# Mutating a nanobody against FliW 1

The target was flagellar assembly factor FliW 1 from Wolinella succinogenes.

Target sequence: MVYELKSPLLGFEEIKEFDLVEVDEMFAKIKAINNPSIEITLANPYALREYSFDIPAYIQALLDINAQSKVRVFCTVVIQNPIDESRVNFLAPLIFNDDNQTAAQIALSIKDYPDFSVADKIKNYVKE

Starting nanobody, numbered sequentially along the chain: DVQLQESGGGLVQAGGSLRLSCAASGSLLGMLLLGWWRQAPGKEREFVARIVLLEYIKLADSVKGRFTISIDSAENTLALQMNRLKPEDTAVYYCFAFNVSLYWGQGTQVTVSS

Predicted structure:
């Protein structure tokens, strides 16, 4: 599903549109439409940990979010070598409004969310 | 780009065993996710088994205790050992690998006769 990006994606400010593909219950990916060589791994934070945050008012306005909106949330993943050192950024979630196919990345403050990390190891949350 | 090729499928009698192998053109050790899905005629593709971070294994309830997933580092292959096969296991089996990109194999047919 193709989404219009309404705020800059950290490190990839030229991306305007991307195709979101869910891989399984834990992972997804996005592929930039205007530069298909850019692919970014995403993780479902709700599959990894207890996770919640307030969507800032300016993001709600950018994405036209209301009480009836169908929203999905993913966090960016940095792949590492070795692979079990790969990290997820819980302080910068991507919000997807499925009602109008818009998306934005939020920058959460560590002051407001002291238990979140910009670079938390995925292996800390994968069990079984 | 990584290319995946399954082998080891075929015809087997119920109660028998098969070992599927998935050869990769690039290192499997760099993958967040490795696994097997299957698709029976007229049915949706269904999850069989996967490994996360080369260590954390999950199997579908329908194959638990009968199937084993593993990585052969020397051969750079993903394996699915299938024991006590049932006619319900008849399907095309696909391996997949994921890191930034998602890779699928072409599939290998497994047919279990009664």
């Amino acid at each position: 599903m193709v989404y219009e990006l309404k705020s800059p994606l950290l490190g990839f400010e030229e991306i305007k549109e991307f195709d979101l593909v869910e891989v399984d219950e834990m992972f997804a990916k996005i592929k930039a439409i205007n530069n298909p060589s850019i692919e970014i791994t995403l993780a479902n934070p709700y599959a990894l940990r207890e996770y919640s945050f307030d969507i800032p008012a300016y993001i709600q306005a950018l994405l036209d979010i209301n009480a009836q909106s169908k929203v999905r949330v993913f966090c960016t993943v940095v792949i590492q070598n070795p692979i079990d050192e790969s990290r997820v950024n819980f302080l910068a979630p991507l919000i997807f409004n499925d009602d109008n196919q818009t998306a934005a990345q939020i920058a959460l403050s560590i002051k407001d969310y002291p238990d979140f990390s910009v670079a938390d190891k995925i292996k800390n949350y994968v069990k079984e | 780009d990584v290319q995946l090729q399954e082998s080891g499928g075929g015809l087997v009698q119920a109660g028998g065993s098969l070992r599927l192998s998935c050869a990769a053109s690039g290192s499997l050790l760099g993958m967040l996710l490795l696994g097997w899905w299957r698709q029976a005629p007229g049915k949706e593709r269904e999850f069989v088994a996967r490994i996360v971070l080369l260590e954390y294994i999950k199997l579908a309830d329908s194959v638990k205790g009968r199937f084993t997933i593993s990585i052969d580092s020397a051969e750079n292959t993903l394996a699915l050992q299938m024991n006590r096969l049932k006619p319900e296991d008849t399907a095309v089996y696909y391996c997949f690998a994921f890191n930034v990109s998602l890779y699928w194999g072409q599939g290998t047919q497994v047919t279990v006769s009664s």

All structures and binding outcomes here were computed predictions, and none was measured in an assay.

## Trial 1: L32M, Y56R

In the starting design, our first baseline, CDR1's L32 packed against target F27, I79 and I83, and CDR2's Y56 against target V126. The mutant underperformed in silico and could not be placed reliably. A flexible methionine and a charged arginine may have been poor partners for these hydrophobic residues, though either could have been responsible.

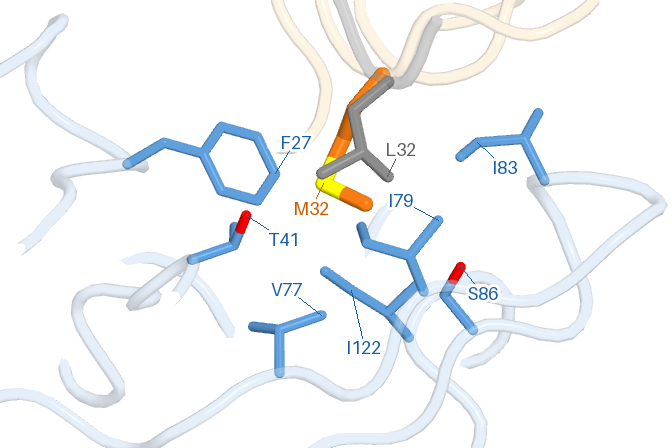
L32M (old side chain gray, new orange) is shown with target residues in blue, including F27, I79 and I83. Dashes in these pictures mark polar contacts in a single prediction; the text counts only contacts that most of the models share.

## Trial 2: L33A, R50G, L53M, L102G

In CDR2, R50 formed a salt bridge with target E25, and L53 lay against target I83, D84, I122 and K123. CDR1's L33 grazed target V23 and D24, and CDR3's L102 grazed V23 and K29. Predicted binding was far weaker, with no trustworthy pose. Trimming three side chains while altering the well-packed L53 probably removed too much support.

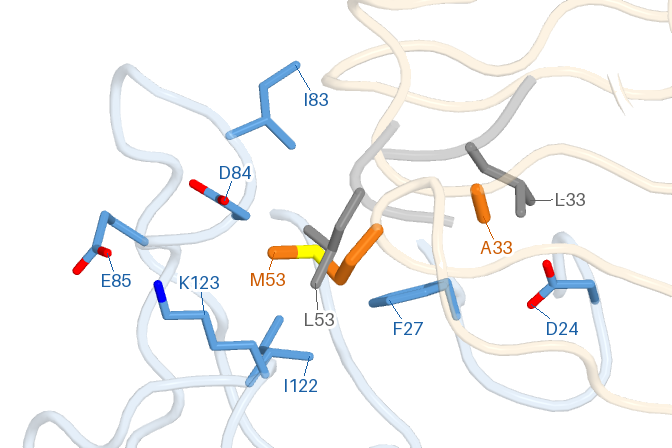
L53M and L33A are shown with target D24, F27, I83, D84, I122 and K123.

## Trial 3: L33G, V52L, V100T

Binder L33 skimmed target V23 and D24, CDR2's V52 rested on target F27 and V126, and CDR3's V100 on target E39. This combination underperformed badly in silico, leaving its position uncertain. Glycine may have loosened CDR1, but the three effects could not be separated.

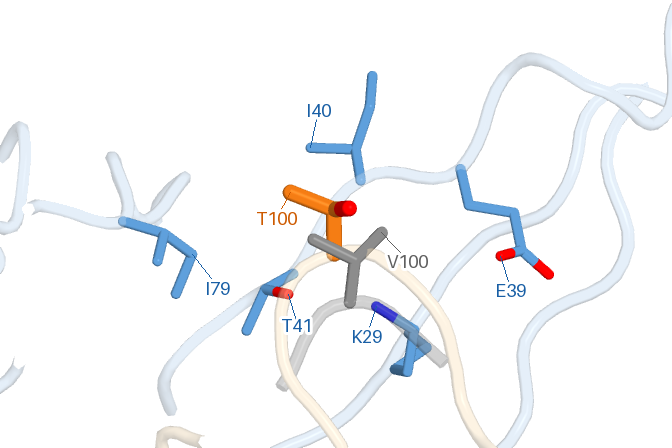
V100T is shown with target K29, E39, T41 and I79.

## Trial 4: M31K, V100Y

CDR1's M31 only brushed target I83, while binder V100 packed against target E39. Predicted binding was essentially unchanged. K31 stayed as peripheral as the methionine, and Y100 kept E39 while also reaching target I79. There seemed to be room for a ring here, without any evident benefit.

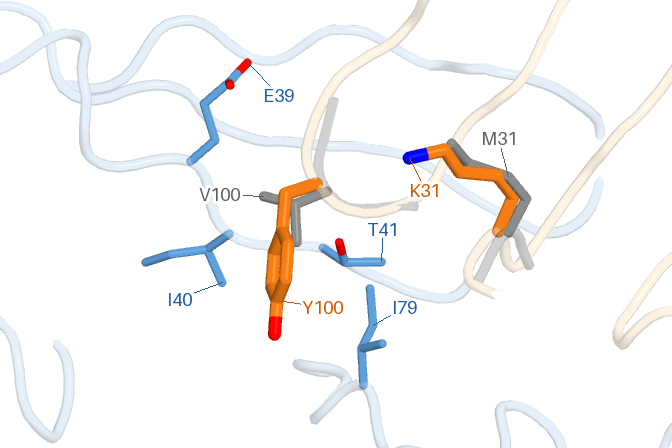
V100Y and M31K are shown with target E39, T41 and I79.

## Trial 5: Y56F, V100T, L102E

Binder Y56 contacted target V126, V100 contacted target E39, and L102 had little contact with target V23 and K29. The triple mutant outperformed the baseline in silico and replaced it.

F56, lacking the hydroxyl, packed on target K123 as well as V126. T100 kept E39 and hydrogen-bonded to target T41, while E102 packed against target K29 and formed a salt bridge with it. Binder L33 and F96 also gained packing on target D24 and V23, respectively. Pairing an acid with that lysine plausibly helped, although no mutation was tested alone.

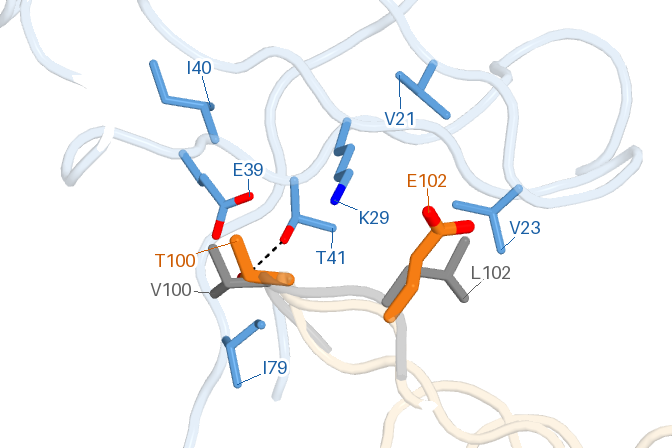
V100T and L102E are shown with target V23, K29, E39 and T41.

## Trial 6: L32F, S101M

Binder L32 sat against target F27, I79 and I83, and CDR3's S101 hydrogen-bonded to target E39. Predicted binding fell far below the baseline's, and no dependable complex emerged. Phenylalanine may have crowded the hydrophobic patch, and methionine had no hydroxyl to offer E39.

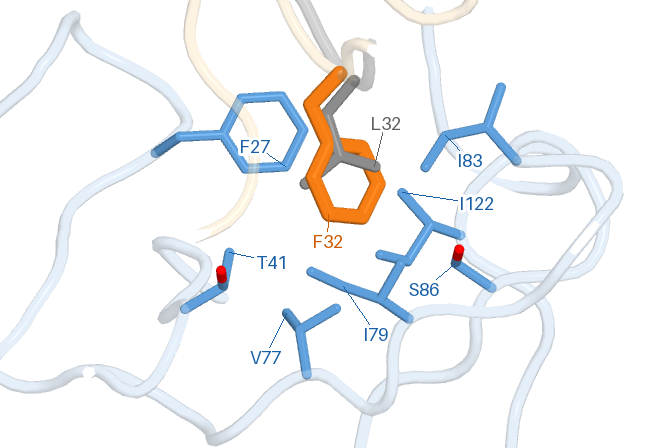
L32F is shown with target F27, I79 and I83.

## Trial 7: L32A, F56W

These mutations replaced binder L32, on target F27, I79 and I83, and binder F56, on target K123 and V126. The pair underperformed by a wide margin in silico, without a credible pose. Alanine may have left a gap, or tryptophan may have been too large. With methionine, phenylalanine and alanine all appearing in poorer designs, position 32 seemed to favor leucine's shape.

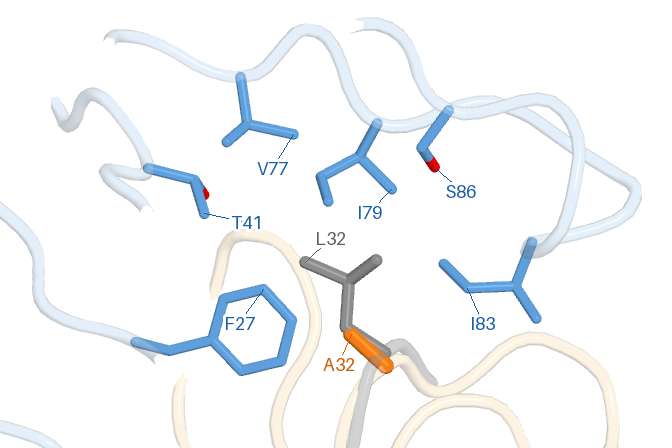
L32A is shown with target F27, I79 and I83.

## Trial 8: E55G, F56Y

CDR2's E55 had no lasting contact with the target, while its neighbor F56 packed on target K123 and V126. Predicted binding was weaker. The restored tyrosine touched V126 but lost K123, and G55 made no stable contact. This fitted a preference for phenylalanine at 56, though glycine could also have made the loop too flexible.

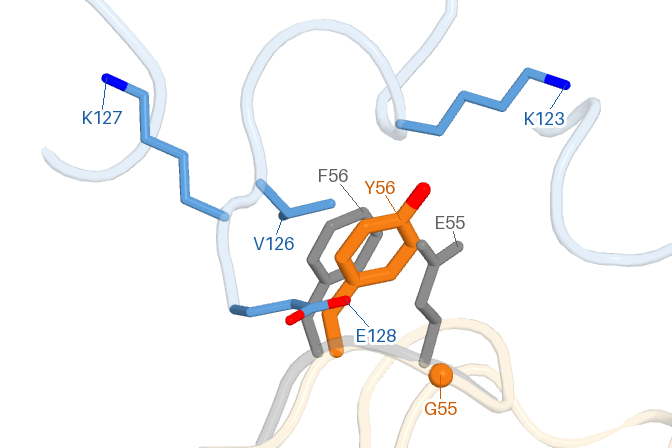
F56Y and E55G are shown with target K123, V126, K127 and E128.

## Trial 9: V52L, N99S

In the baseline, binder V52 packed against target M26, F27 and V126, and CDR3's N99 made a backbone hydrogen bond to target T41. Predicted binding was stronger, and both mutations were carried forward.

L52 met the same three residues, perhaps filling the space better, and S99 kept the backbone bond. Elsewhere, binder E102 gained packing on target V23, but binder E55 came close to the like-charged target D84. Binder R50 lost its salt bridge to E25, L33 its packing on D24, and T100 its packing on E39. These shifts did not clearly explain the gain. Since V52L had also appeared in trial 3, its companions there, especially L33G, became the likelier cause of that loss.

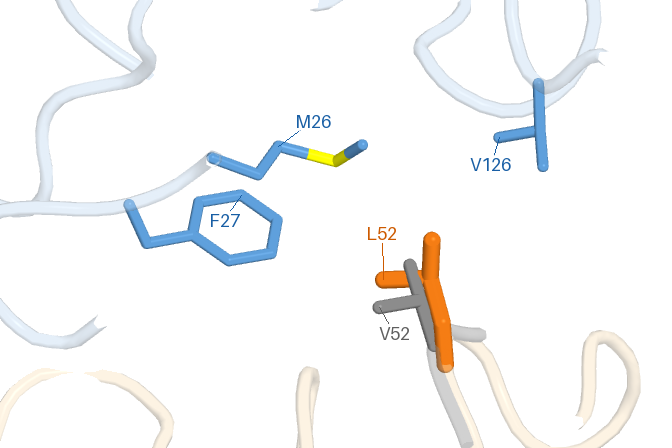
V52L is shown with target M26, F27 and V126.

## Trial 10: L33N, L53Y

Binder L33 now rested on target F27, and L53 on target I83, D84, I122 and K123. In silico the variant underperformed severely and had no reliable placement. Asparagine would offer F27 little hydrophobic surface, and tyrosine may have fitted poorly where leucine had been.

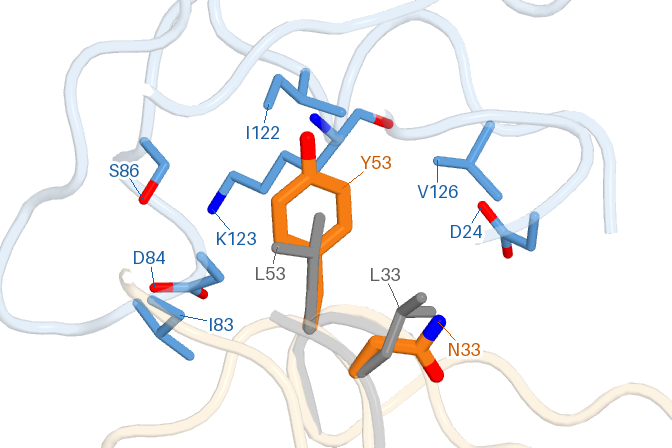
L53Y and L33N are overlaid on the earlier design's pose, with target D24, I83, D84, I122 and K123.

## Trial 11: L32T, R50Y, L52A, E102Q

Binder L32 packed on target F27, I79 and I83, and L52 on target M26, F27 and V126. E102 touched target V23 and paired with K29, while R50 no longer had a consistent partner. Predicted binding was much weaker, and the pose was unresolved. Shrinking two leucines that met F27 while neutralizing the salt bridge probably cost too much.

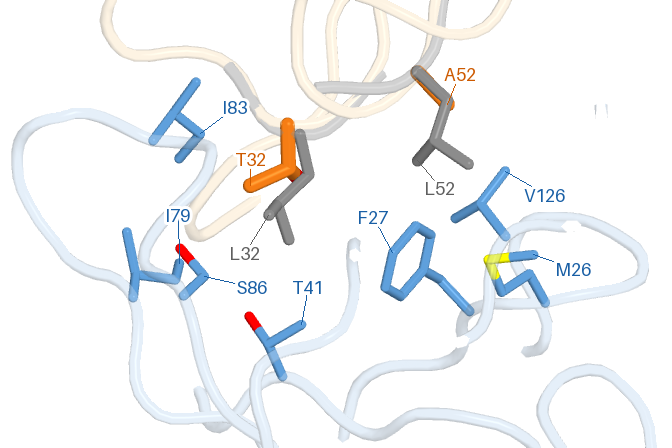
L32T and L52A are overlaid on the earlier design's pose, with target M26, F27, I79, I83 and V126.

## Trial 12: L33F, L54P, F56L, S101Q

Binder L33 contacted target F27, CDR2's L54 contacted target I83, and F56 lay on target K123 and V126. Binder S101 hydrogen-bonded to target E39. The mutant greatly underperformed the baseline in silico, with no convincing pose. Proline could have distorted CDR2, but the three other changes also altered contact residues, so the cause stayed open.

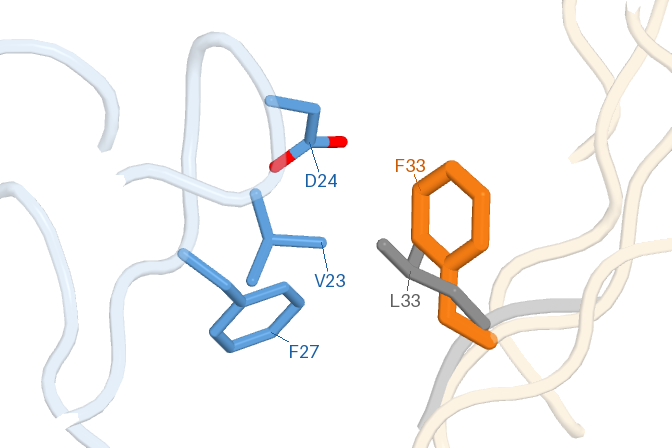
L33F is overlaid on the earlier design's pose, with target V23, D24 and F27.

## Trial 13: L29Y, F56R

CDR1's L29 made only glancing contact with target I83, whereas binder F56 packed against target K123 and V126. Predicted binding weakened sharply, and the nanobody could not be positioned with confidence. As in trial 1, arginine at 56 accompanied a loss, perhaps because it put a positive charge near K123 in place of a ring. L29Y could also have contributed.

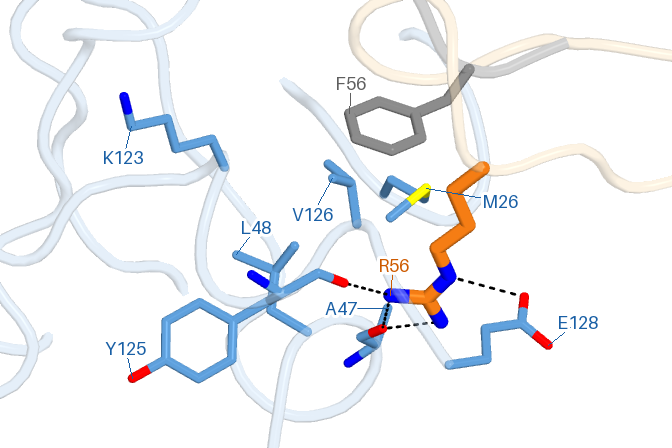
F56R is shown with target K123, Y125, V126 and E128.

## Trial 14: L53F, K58L, T100I

Binder L53 packed on target I83, D84, I122 and K123, and CDR2's K58 formed a salt bridge with target E25. Binder T100 lightly touched target K29, E39, T41 and I79. Together the mutations underperformed in silico.

F53 kept leucine's partners and added target V126, I100 packed on E39 and I79, and L58 only grazed E25. Binder E55 gained a salt bridge to target K123, and L33 moved its packing from F27 to D24. Binder L52 lost V126, and L54 lost I83. The larger ring may have displaced its neighbors, and losing the E25 salt bridge probably hurt too.

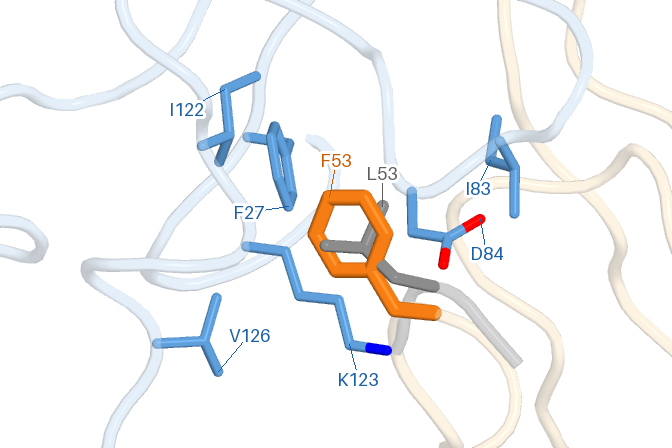
L53F is shown with target I83, D84, I122, K123 and V126.

## Trial 15: L33I, L34A, L54A, E55T

Binder L33 packed on target F27, and L54 on target I83. CDR1's L34 had no persistent contact, and binder E55 sat near the similarly charged target D84. With stronger predicted binding, this variant became the baseline.

I33 held on to F27, A54 only brushed I83, and neither A34 nor T55 made a steady contact. Removing the repulsion with D84 may have helped, though it was not isolated. Isoleucine also preserved leucine's size and hydrophobicity, unlike the earlier substitutions at 33.

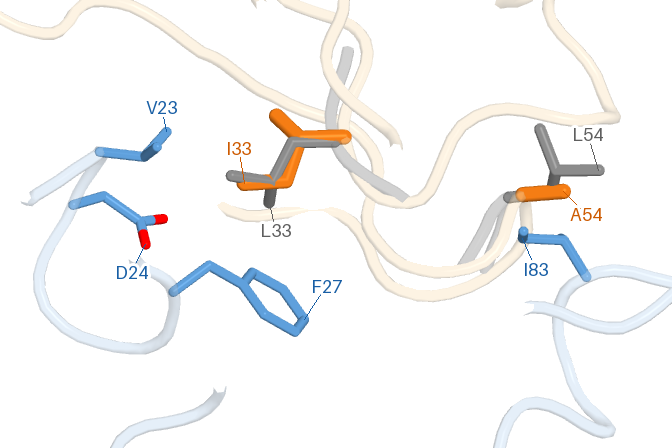
L33I and L54A are shown with target V23, D24, F27 and I83.

## Trial 16: F98Y, S101H

CDR3's F98 packed against target V23, F27, K29 and T41, and binder S101 hydrogen-bonded to target E39. The double mutant underperformed in silico. Y98 gained a hydrogen bond to the backbone of target A28 but lost K29, while H101 both bonded to and packed on E39. The contacts did not readily explain the decline, though burying a hydroxyl may have cost more than its new bond repaid.

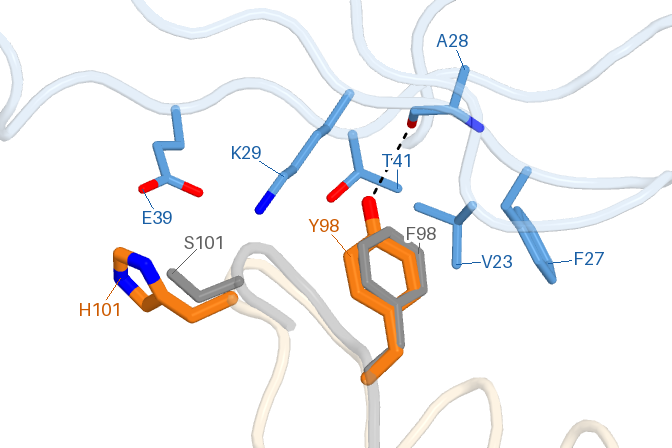
F98Y and S101H are shown with target V23, F27, A28, K29, E39 and T41.

## The best design and what the predictions favored

The trial 15 design was the best overall, carrying L33I, L34A, V52L, L54A, E55T, Y56F, N99S, V100T and L102E. Its predicted binding was far stronger than the starting nanobody's, with moderate confidence in the modelled interface.

Final sequence: DVQLQESGGGLVQAGGSLRLSCAASGSLLGMLIAGWWRQAPGKEREFVARILLATFIKLADSVKGRFTISIDSAENTLALQMNRLKPEDTAVYYCFAFSTSEYWGQGTQVTVSS

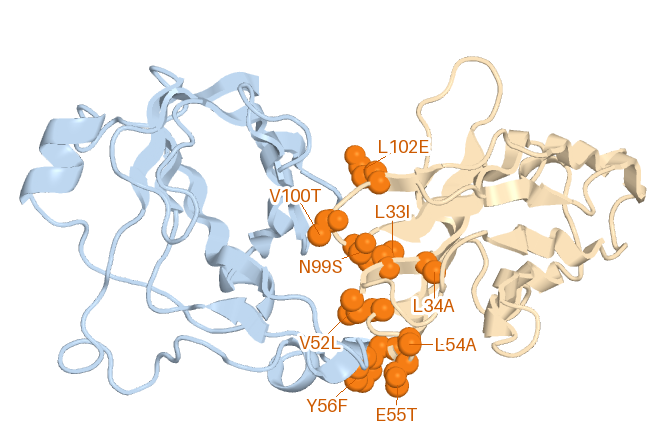
The final complex is shown with the target in pale blue, the binder in pale orange and side chains differing from the start as orange spheres.

The predictions favored close hydrophobic packing around target F27, supplied by binder L32, I33, L52 and F98. Leucine was favored at binder 32, which also met target I79 and I83, and at 53, against target I83, D84, I122 and K123. Phenylalanine suited binder 56, against target K123, V126 and E128, and binder F96 and F98 both covered target V23.

The favored polar partners were a lysine at binder 58 for target E25, a glutamate at 102 for target K29, a serine at 101 for target E39, and the backbone of 99 for target T41. Binder positions 31, 34, 54 and 100 appeared more tolerant.

Because mutations always came in groups, the cautions were inferences too. The predictions argued against replacing binder L32 or L53, putting tiny, polar or aromatic residues at 33, arginine at 56 or larger side chains at 101, and perhaps against leaving an acid next to target D84.